A tryptophan on a strand, close to a loop rich in asparagine and threonine, is the landmark of this site. The target is a fimbrial protein from Morganellaceae, possibly a single domain of it, and the binder is a nanobody.

Target sequence: NIDIPITLSCAAGTNIKVNVTSDAIDNASTGKLSLTGPNKATGIAVQLLNNTSNPITLNTQWTQQDNVPEGDYIFGWKARYIKTSNTVTPGTANTTATVNIRYE

Starting nanobody: EVQLVESGGGLVQAGGSLRLSCAASGSISSIYLMGWYRQAPGKQRVVVASISSDGTTYYSNSVKGRFTISRDNAKNTVYLQMNSLKPEDTAVYYCWLYMEDDAEYWGQGTQVTVSS

Here is the predicted structure of the unmutated complex.
């Protein structure tokens, strides 16, 4: 797993809402991003995981944390490569996603 | 392996409510996600809602605010409370599980029909 460093500065009682979007989706429900670019690897996706190692669902808003304490909030997200087929071909492994954060 | 038992579908008037449930049994040691998909006639199967083992919920925009997903981890059961139903919600609803080892399991589907 590869850590994704996201930290916020929050006022006490803040509710953090998140929507992770991408144009390169392998499976939104399980947080899988497809690879992009010329000469990319095949049979591989990048899966986004939260701090409890659960997949992050893409393209929908959800509550990351209700009522956070004042100060820095660390998301603790991770990424991993995951096979999407039995046959994997070598290549580049680039992908992108946008983390949209709303404070309430 | 893993068996899914769905219940709760049926016919309802627009504005009404239904509650779906789905119980999982068998080799179920590491369920990451539980959820519901639906498929209207002639359309692709699409996600409705999902809930992770840590309680985090996800909803499609078309159901947000009307549907509520919940799970009972001790019973390996997922529920979908469907309120303010619209004719557009008419579909076969499928229970779905996603395991830590990337395995997916699907229920047999239950028909929900919303009449105007």
């Amino acid at each position: 797993n590869i850590d994704i460093p996201i930290t916020l500065s929050c006022a006490a009682g803040t509710n953090i809402k998140v929507n992770v979007t991408s144009d390169a989706i392998d499976n939104a429900s399980t947080g899988k991003l497809s690879l992009t670019g010329p000469n990319k690897a095949t049979g591989i996706a990048v899966q986004l995981l939260n701090n409890t190692s659960n997949p992050i669902t893409l393209n929908t808003q959800w509550t990351q944390q209700d009522n956070v304490p004042e100060g820095d909030y660390i998301f603790g997200w991770k990424a991993r490569y995951i096979k999407t087929s039995n046959t994997v071909t070598p290549g580049t492994a680039n992908t992108t996603a946008t983390v949209n954060i709303r404070y309430e | 392996e893993v068996q899914l038992v769905e219940s709760g579908g049926g016919l309802v008037q627009a504005g009404g409510s239904l509650r779906l449930s789905c119980a999982a049994s068998g080799s179920i040691s590491s369920i990451y996600l539980m959820g519901w998909y639906r498929q209207a006639p002639g359309k692709q199967r699409v996600v409705v809602a999902s809930i992770s083992s840590d309680g985090t919920t996800y909803y499609s925009n078309s159901v947000k605010g009307r549907f509520t997903i919940s799970r009972d981890n001790a019973k390996n059961t997922v529920y979908l409370q469907m309120n303010s139903l619209k004719p557009e919600d008419t579909a076969v609803y499928y229970c779905w599980l996603y395991m830590e080892d990337d395995a997916e399991y699907w229920g047999q589907g239950t028909q929900v029909t919303v009449s105007s």

Nothing here is measured in a lab: the structures are computed, and so is every verdict. Numbering runs sequentially along each chain, without an antibody scheme. At the start, the binder's CDR2 lies against that tryptophan, target W62, while CDR1 meets target P55 and CDR3 reaches target S29, T30 and K32. Each design is made from the current lead and compared with it.

The thing to know about Y58G is that it is predicted to strengthen the interaction. The CDR2 tyrosine rests on target T57, T60 and W62, whereas glycine only grazes this surface. Its neighbours move in: binder V47 meets target T60, binder S50 meets target W62, and binder Y59 forms a backbone hydrogen bond with target Q61. Binder D54 loses its bond to target N50, but the closer fit apparently outweighs that. This design becomes the lead.

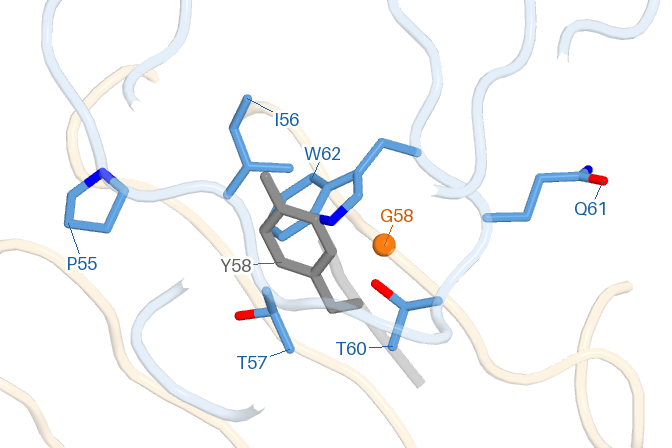
Y58G near target T57, T60, Q61 and W62, with the old side chain in gray, the new in orange and target residues in blue. Only one of the repeated predictions is pictured each time, with dashes for its possible hydrogen bonds; some don't hold up in repeat predictions, and the text doesn't count them.

The Y98A variant is judged a far weaker binder in the prediction. This CDR3 tyrosine lies against target T30 and P55 and hydrogen bonds to target Q47. With alanine, the complex cannot be modelled reliably, so which loss matters is unclear. Y98 stays.

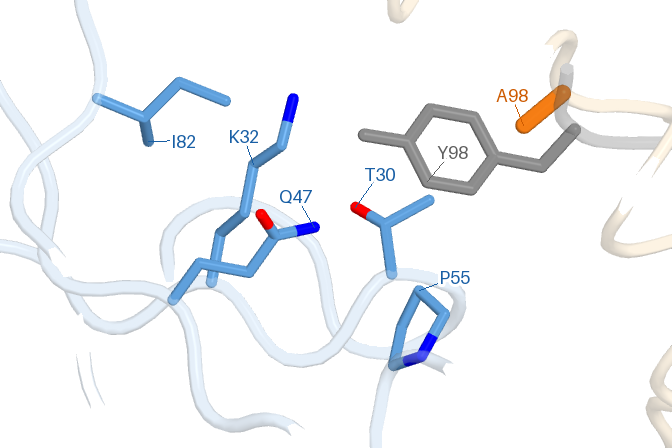
Y98A beside target T30, Q47 and P55.

Consider S52T, which neither raises nor lowers predicted affinity appreciably. Threonine keeps this CDR2 position against target N54 and also reaches target W62. However, binder S53 loses its hydrogen bond to target N54, and binder V47 leaves target T60. The gain and losses may cancel, and the change is not kept.

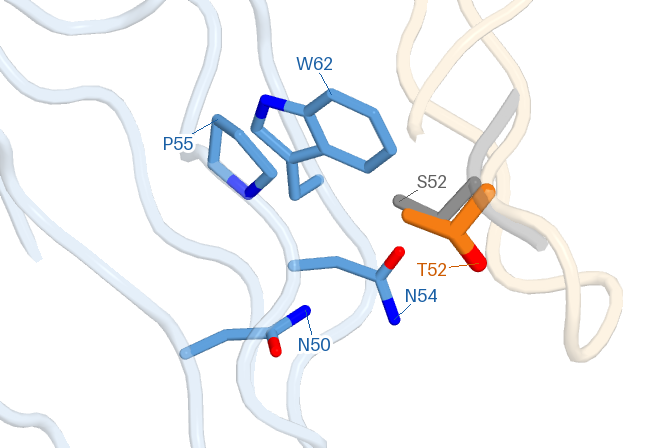
S52T beside target N54 and W62.

With T56R, computed binding comes out stronger. The CDR2 threonine scarcely reaches the target. Arginine lies along target W62 and Q64, hydrogen bonding to target N51 and the backbone of target T63 and Q64, while binder D54 regains target N50. A long side chain tipped with hydrogen bond donors seems well suited to an aromatic surface edged with acceptors. The lead now carries G58 and R56.

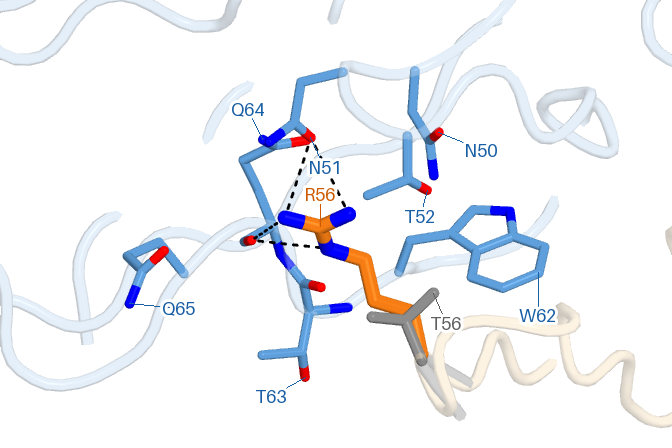
T56R among target N51, W62, T63 and Q64.

If S30R, R56T and G58Y are tested together, the design is expected to fall far behind the current lead. It undoes both accepted CDR2 changes and puts arginine at a CDR1 position that has no lasting target contact. No trustworthy arrangement of the complex emerges, and the blame cannot be divided from this design. None of the three is kept.

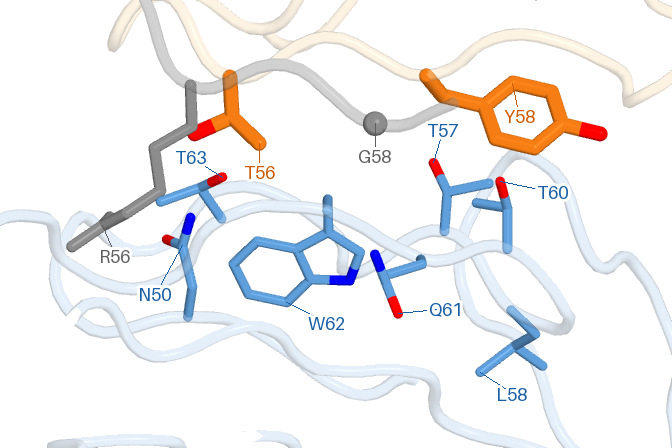
R56T and G58Y near target T60, Q61, W62 and T63.

Here G58I sharply lowers predicted binding. Isoleucine touches target T57, T60 and W62, as the original tyrosine does, but binder V47 parts from target T60 and binder S50 loses a hydrogen bond to target T57. New contacts from binder Y32 and E100 do not compensate. The branched side chain probably props CDR2 away from the target, and glycine stays.

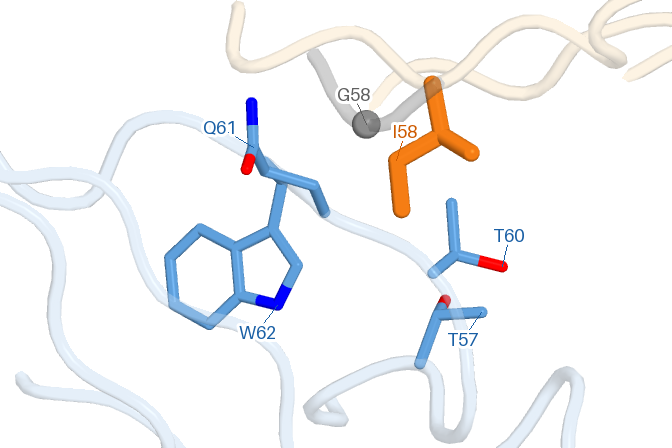
G58I against target T57, T60 and W62.

The point about Y59A is that it weakens the modelled interaction. The backbone hydrogen bond from this CDR2 position to target Q61 survives, and the only loss is a distant one, between binder Y32 and target N54. The contacts explain little, though the ring may support the binder's own shape. The tyrosine is retained.

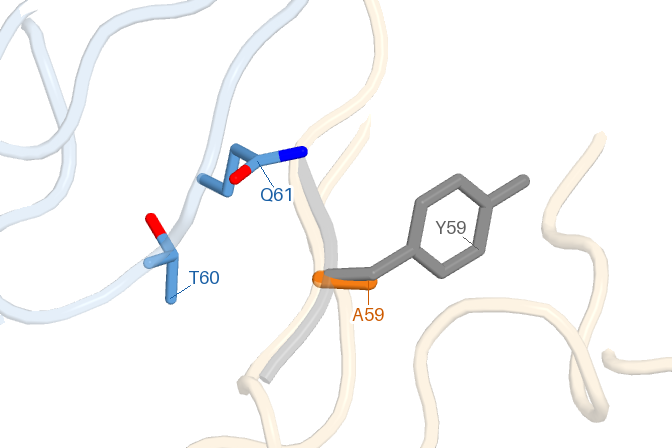
Y59A next to target T60 and Q61.

The variant combining Y32L, S52G and W96H is predicted to bind far better than the current lead. In CDR1, leucine keeps target P55 but releases N54. In CDR2, glycine only brushes target N54 and W62, and in CDR3, histidine keeps target S29 but releases T30. Binder E104 and W106 now reach target S29, while binder Y37 loses its hydrogen bond there and binder V47 leaves target T60. Smaller side chains may let the binder settle differently, but no single change can take the credit. All three go forward.

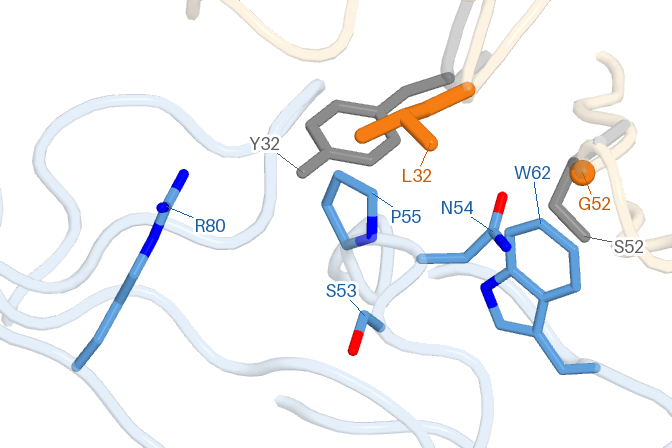
Y32L and S52G near target N54, P55 and W62.

Consider R56T on this new lead: predicted affinity is lowered. Threonine still touches target W62 but cannot reach target N51 or Q64. This supports the inference that arginine's value lies in its reach and hydrogen bonds, and R56 stays.

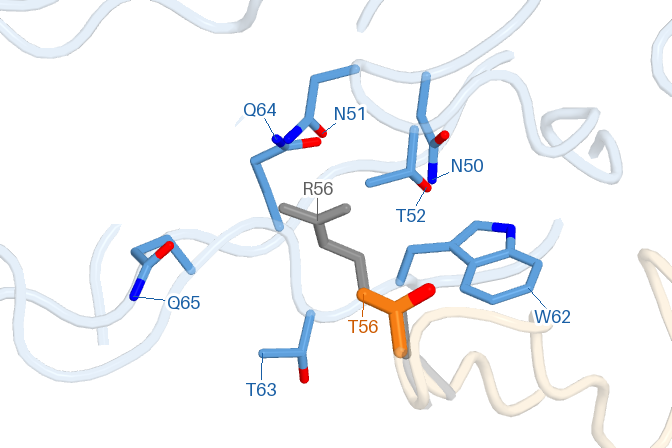
R56T among target N51, W62 and Q64.

With E104G, modelled binding comes out about equal to the current lead. The CDR3 glutamate hydrogen bonds to target N27 and S29 and touches T30. Glycine gives all this up, and binder H96 and W106 also leave target S29, while binder S50 gains target T57. These polar contacts may be worth little more than the bonds to water they replace. The lead keeps E104.

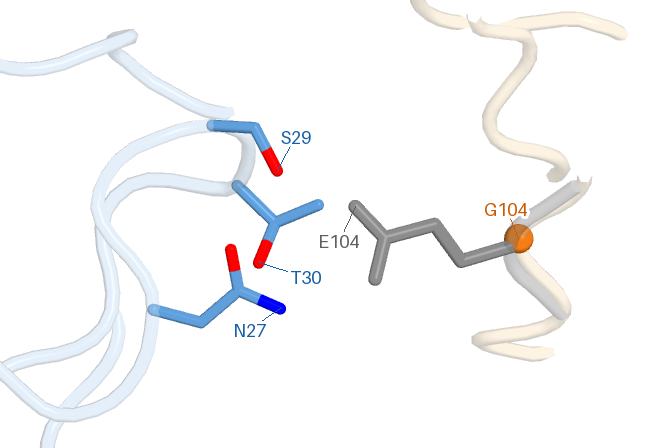
E104G beside target N27, S29 and T30.

If G58R is tested, it should come out far behind the current lead in predicted binding. Where glycine makes only slight contact, arginine hydrogen bonds to target T57 and rests on W62. Meanwhile, binder S50 and R56 both lose target W62, and binder D54 loses its bond to target N50. The newcomer seems to displace more useful contacts, and it is dropped.

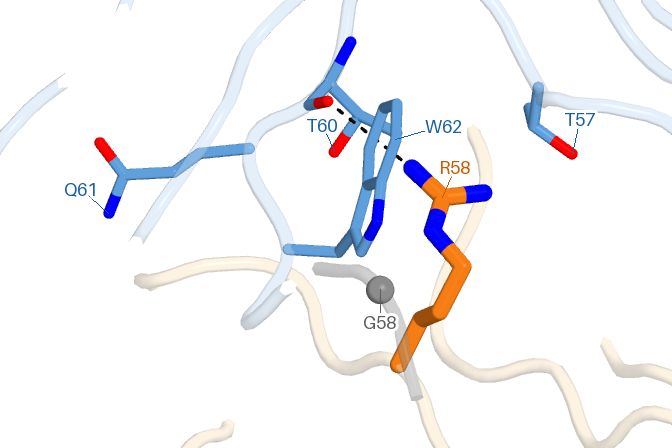
G58R against target T57 and W62.

Here G58Y, restoring the starting residue, greatly lowers computed binding. Tyrosine touches target W62 and hydrogen bonds to target N50, but binder R56 no longer rests on target Q64, and the backbone bond between binder T57 and target T63 disappears. Aliphatic, charged and aromatic side chains all trail glycine, which suggests a need for space or backbone flexibility. G58 remains.

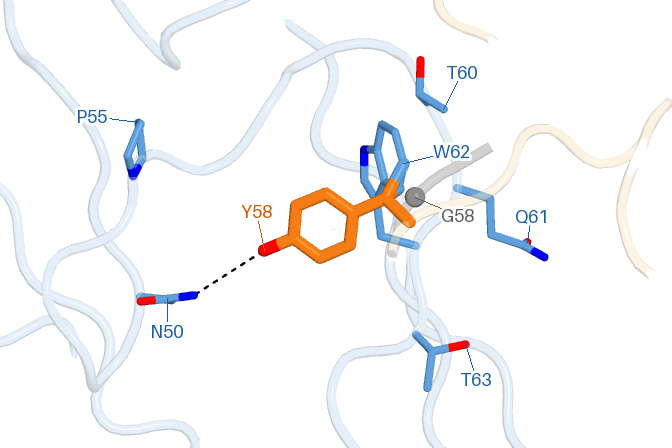
G58Y near target N50, W62 and T63.

What matters about H96Y is that it is predicted to weaken the interaction. Tyrosine keeps this CDR3 position against target S29 and adds a hydrogen bond to it, but binder W106 loses contact with that serine. The larger ring may crowd this corner, so histidine is retained.

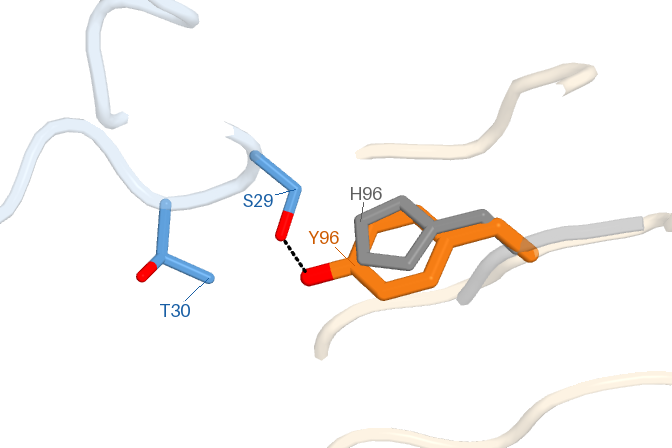
H96Y beside target S29 and T30.

The Y59F variant is judged equivalent to the current lead in predicted binding. The backbone bond to target Q61 persists, and nothing else shifts. Taken with the alanine result, this suggests that the ring matters and its hydroxyl does not. The lead is unchanged.

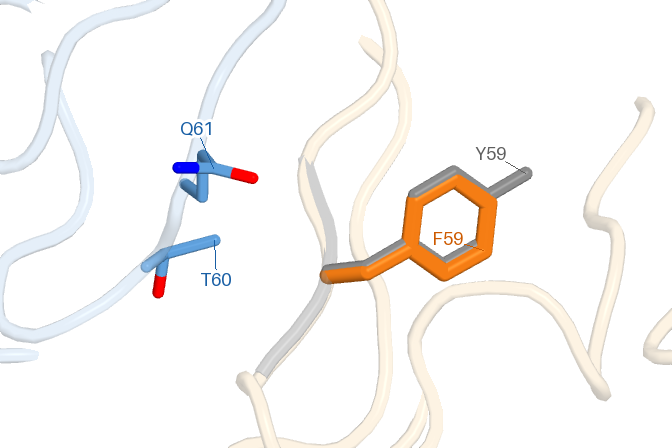
Y59F next to target T60 and Q61.

Consider Y98D, which leaves predicted affinity about where it is. Aspartate keeps target T30 but gives up P55 and the hydrogen bond to Q47, so those contacts appear dispensable in this lead. They do not explain why alanine fares so much worse, though that change is made on an earlier lead. Y98 is kept.

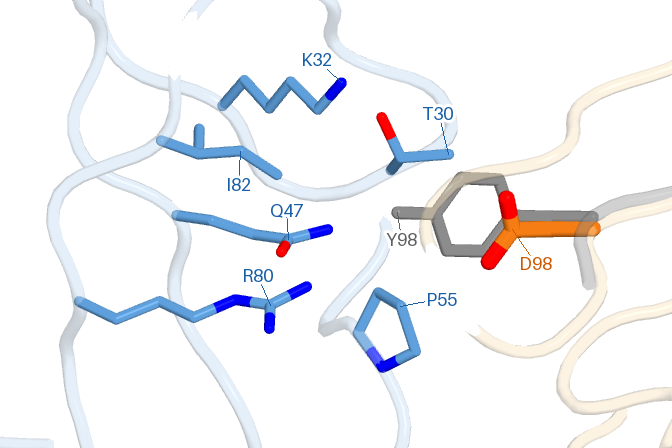
Y98D near target T30, Q47 and P55.

With R56H, T57D and D102I together, computed binding comes out far weaker. Histidine keeps target W62 but loses N51 and Q64, and aspartate loses the backbone bond to target T63. In CDR3, isoleucine still touches target I82 but cannot form the salt bridge with target K32. Any of these losses could contribute, and none of the changes is carried forward.

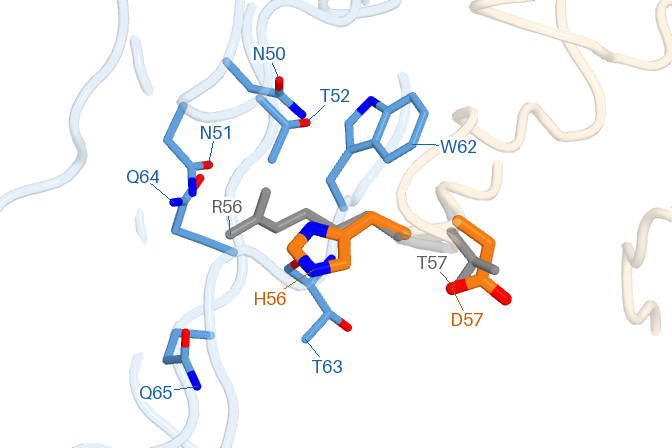
R56H and T57D near target N51, W62, T63 and Q64.

The best design overall carries Y32L, S52G, T56R, Y58G and W96H. It is predicted to bind far better than the start, with a confidently modelled interface.

Final nanobody: EVQLVESGGGLVQAGGSLRLSCAASGSISSILLMGWYRQAPGKQRVVVASIGSDGRTGYSNSVKGRFTISRDNAKNTVYLQMNSLKPEDTAVYYCHLYMEDDAEYWGQGTQVTVSS

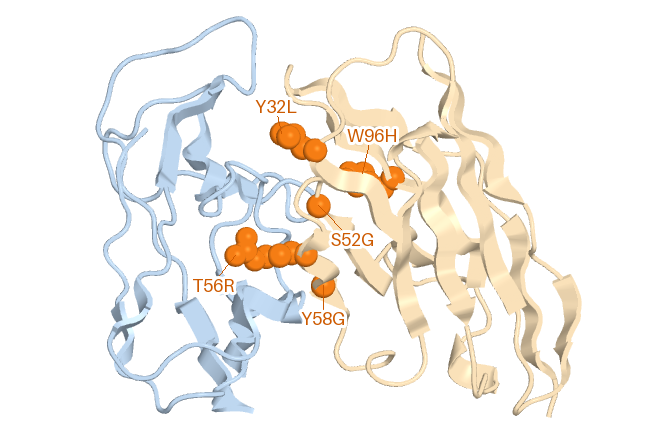
The final complex, with the target in pale blue, the binder in pale orange and the side chains that differ from the start as orange spheres.

The predictions favor a CDR2 that lies close along the target strand from Q61 to Q64, with binder positions 57 and 59 making backbone hydrogen bonds. They favor glycine at binder 58, an aromatic ring at 59, and arginine at 56 to lie over target W62 and reach N51 and Q64. Binder S53 and D54 add hydrogen bonds to the neighbouring target loop.

Elsewhere, the predictions favor binder L32, G52 and H96 as a set, with the leucine on target P55 and the histidine on target S29. Binder 98 accepts tyrosine or aspartate against target T30, and the side chain of binder E104 appears optional. The salt bridge from binder D102 to target K32 is sensible to keep, though it is never tested alone. The choices to avoid are bulk at binder 58, threonine at 56, tyrosine at 96, and alanine at 59 or 98. On this target, a side chain's new contacts are expected to help only if its neighbours can still fit closely.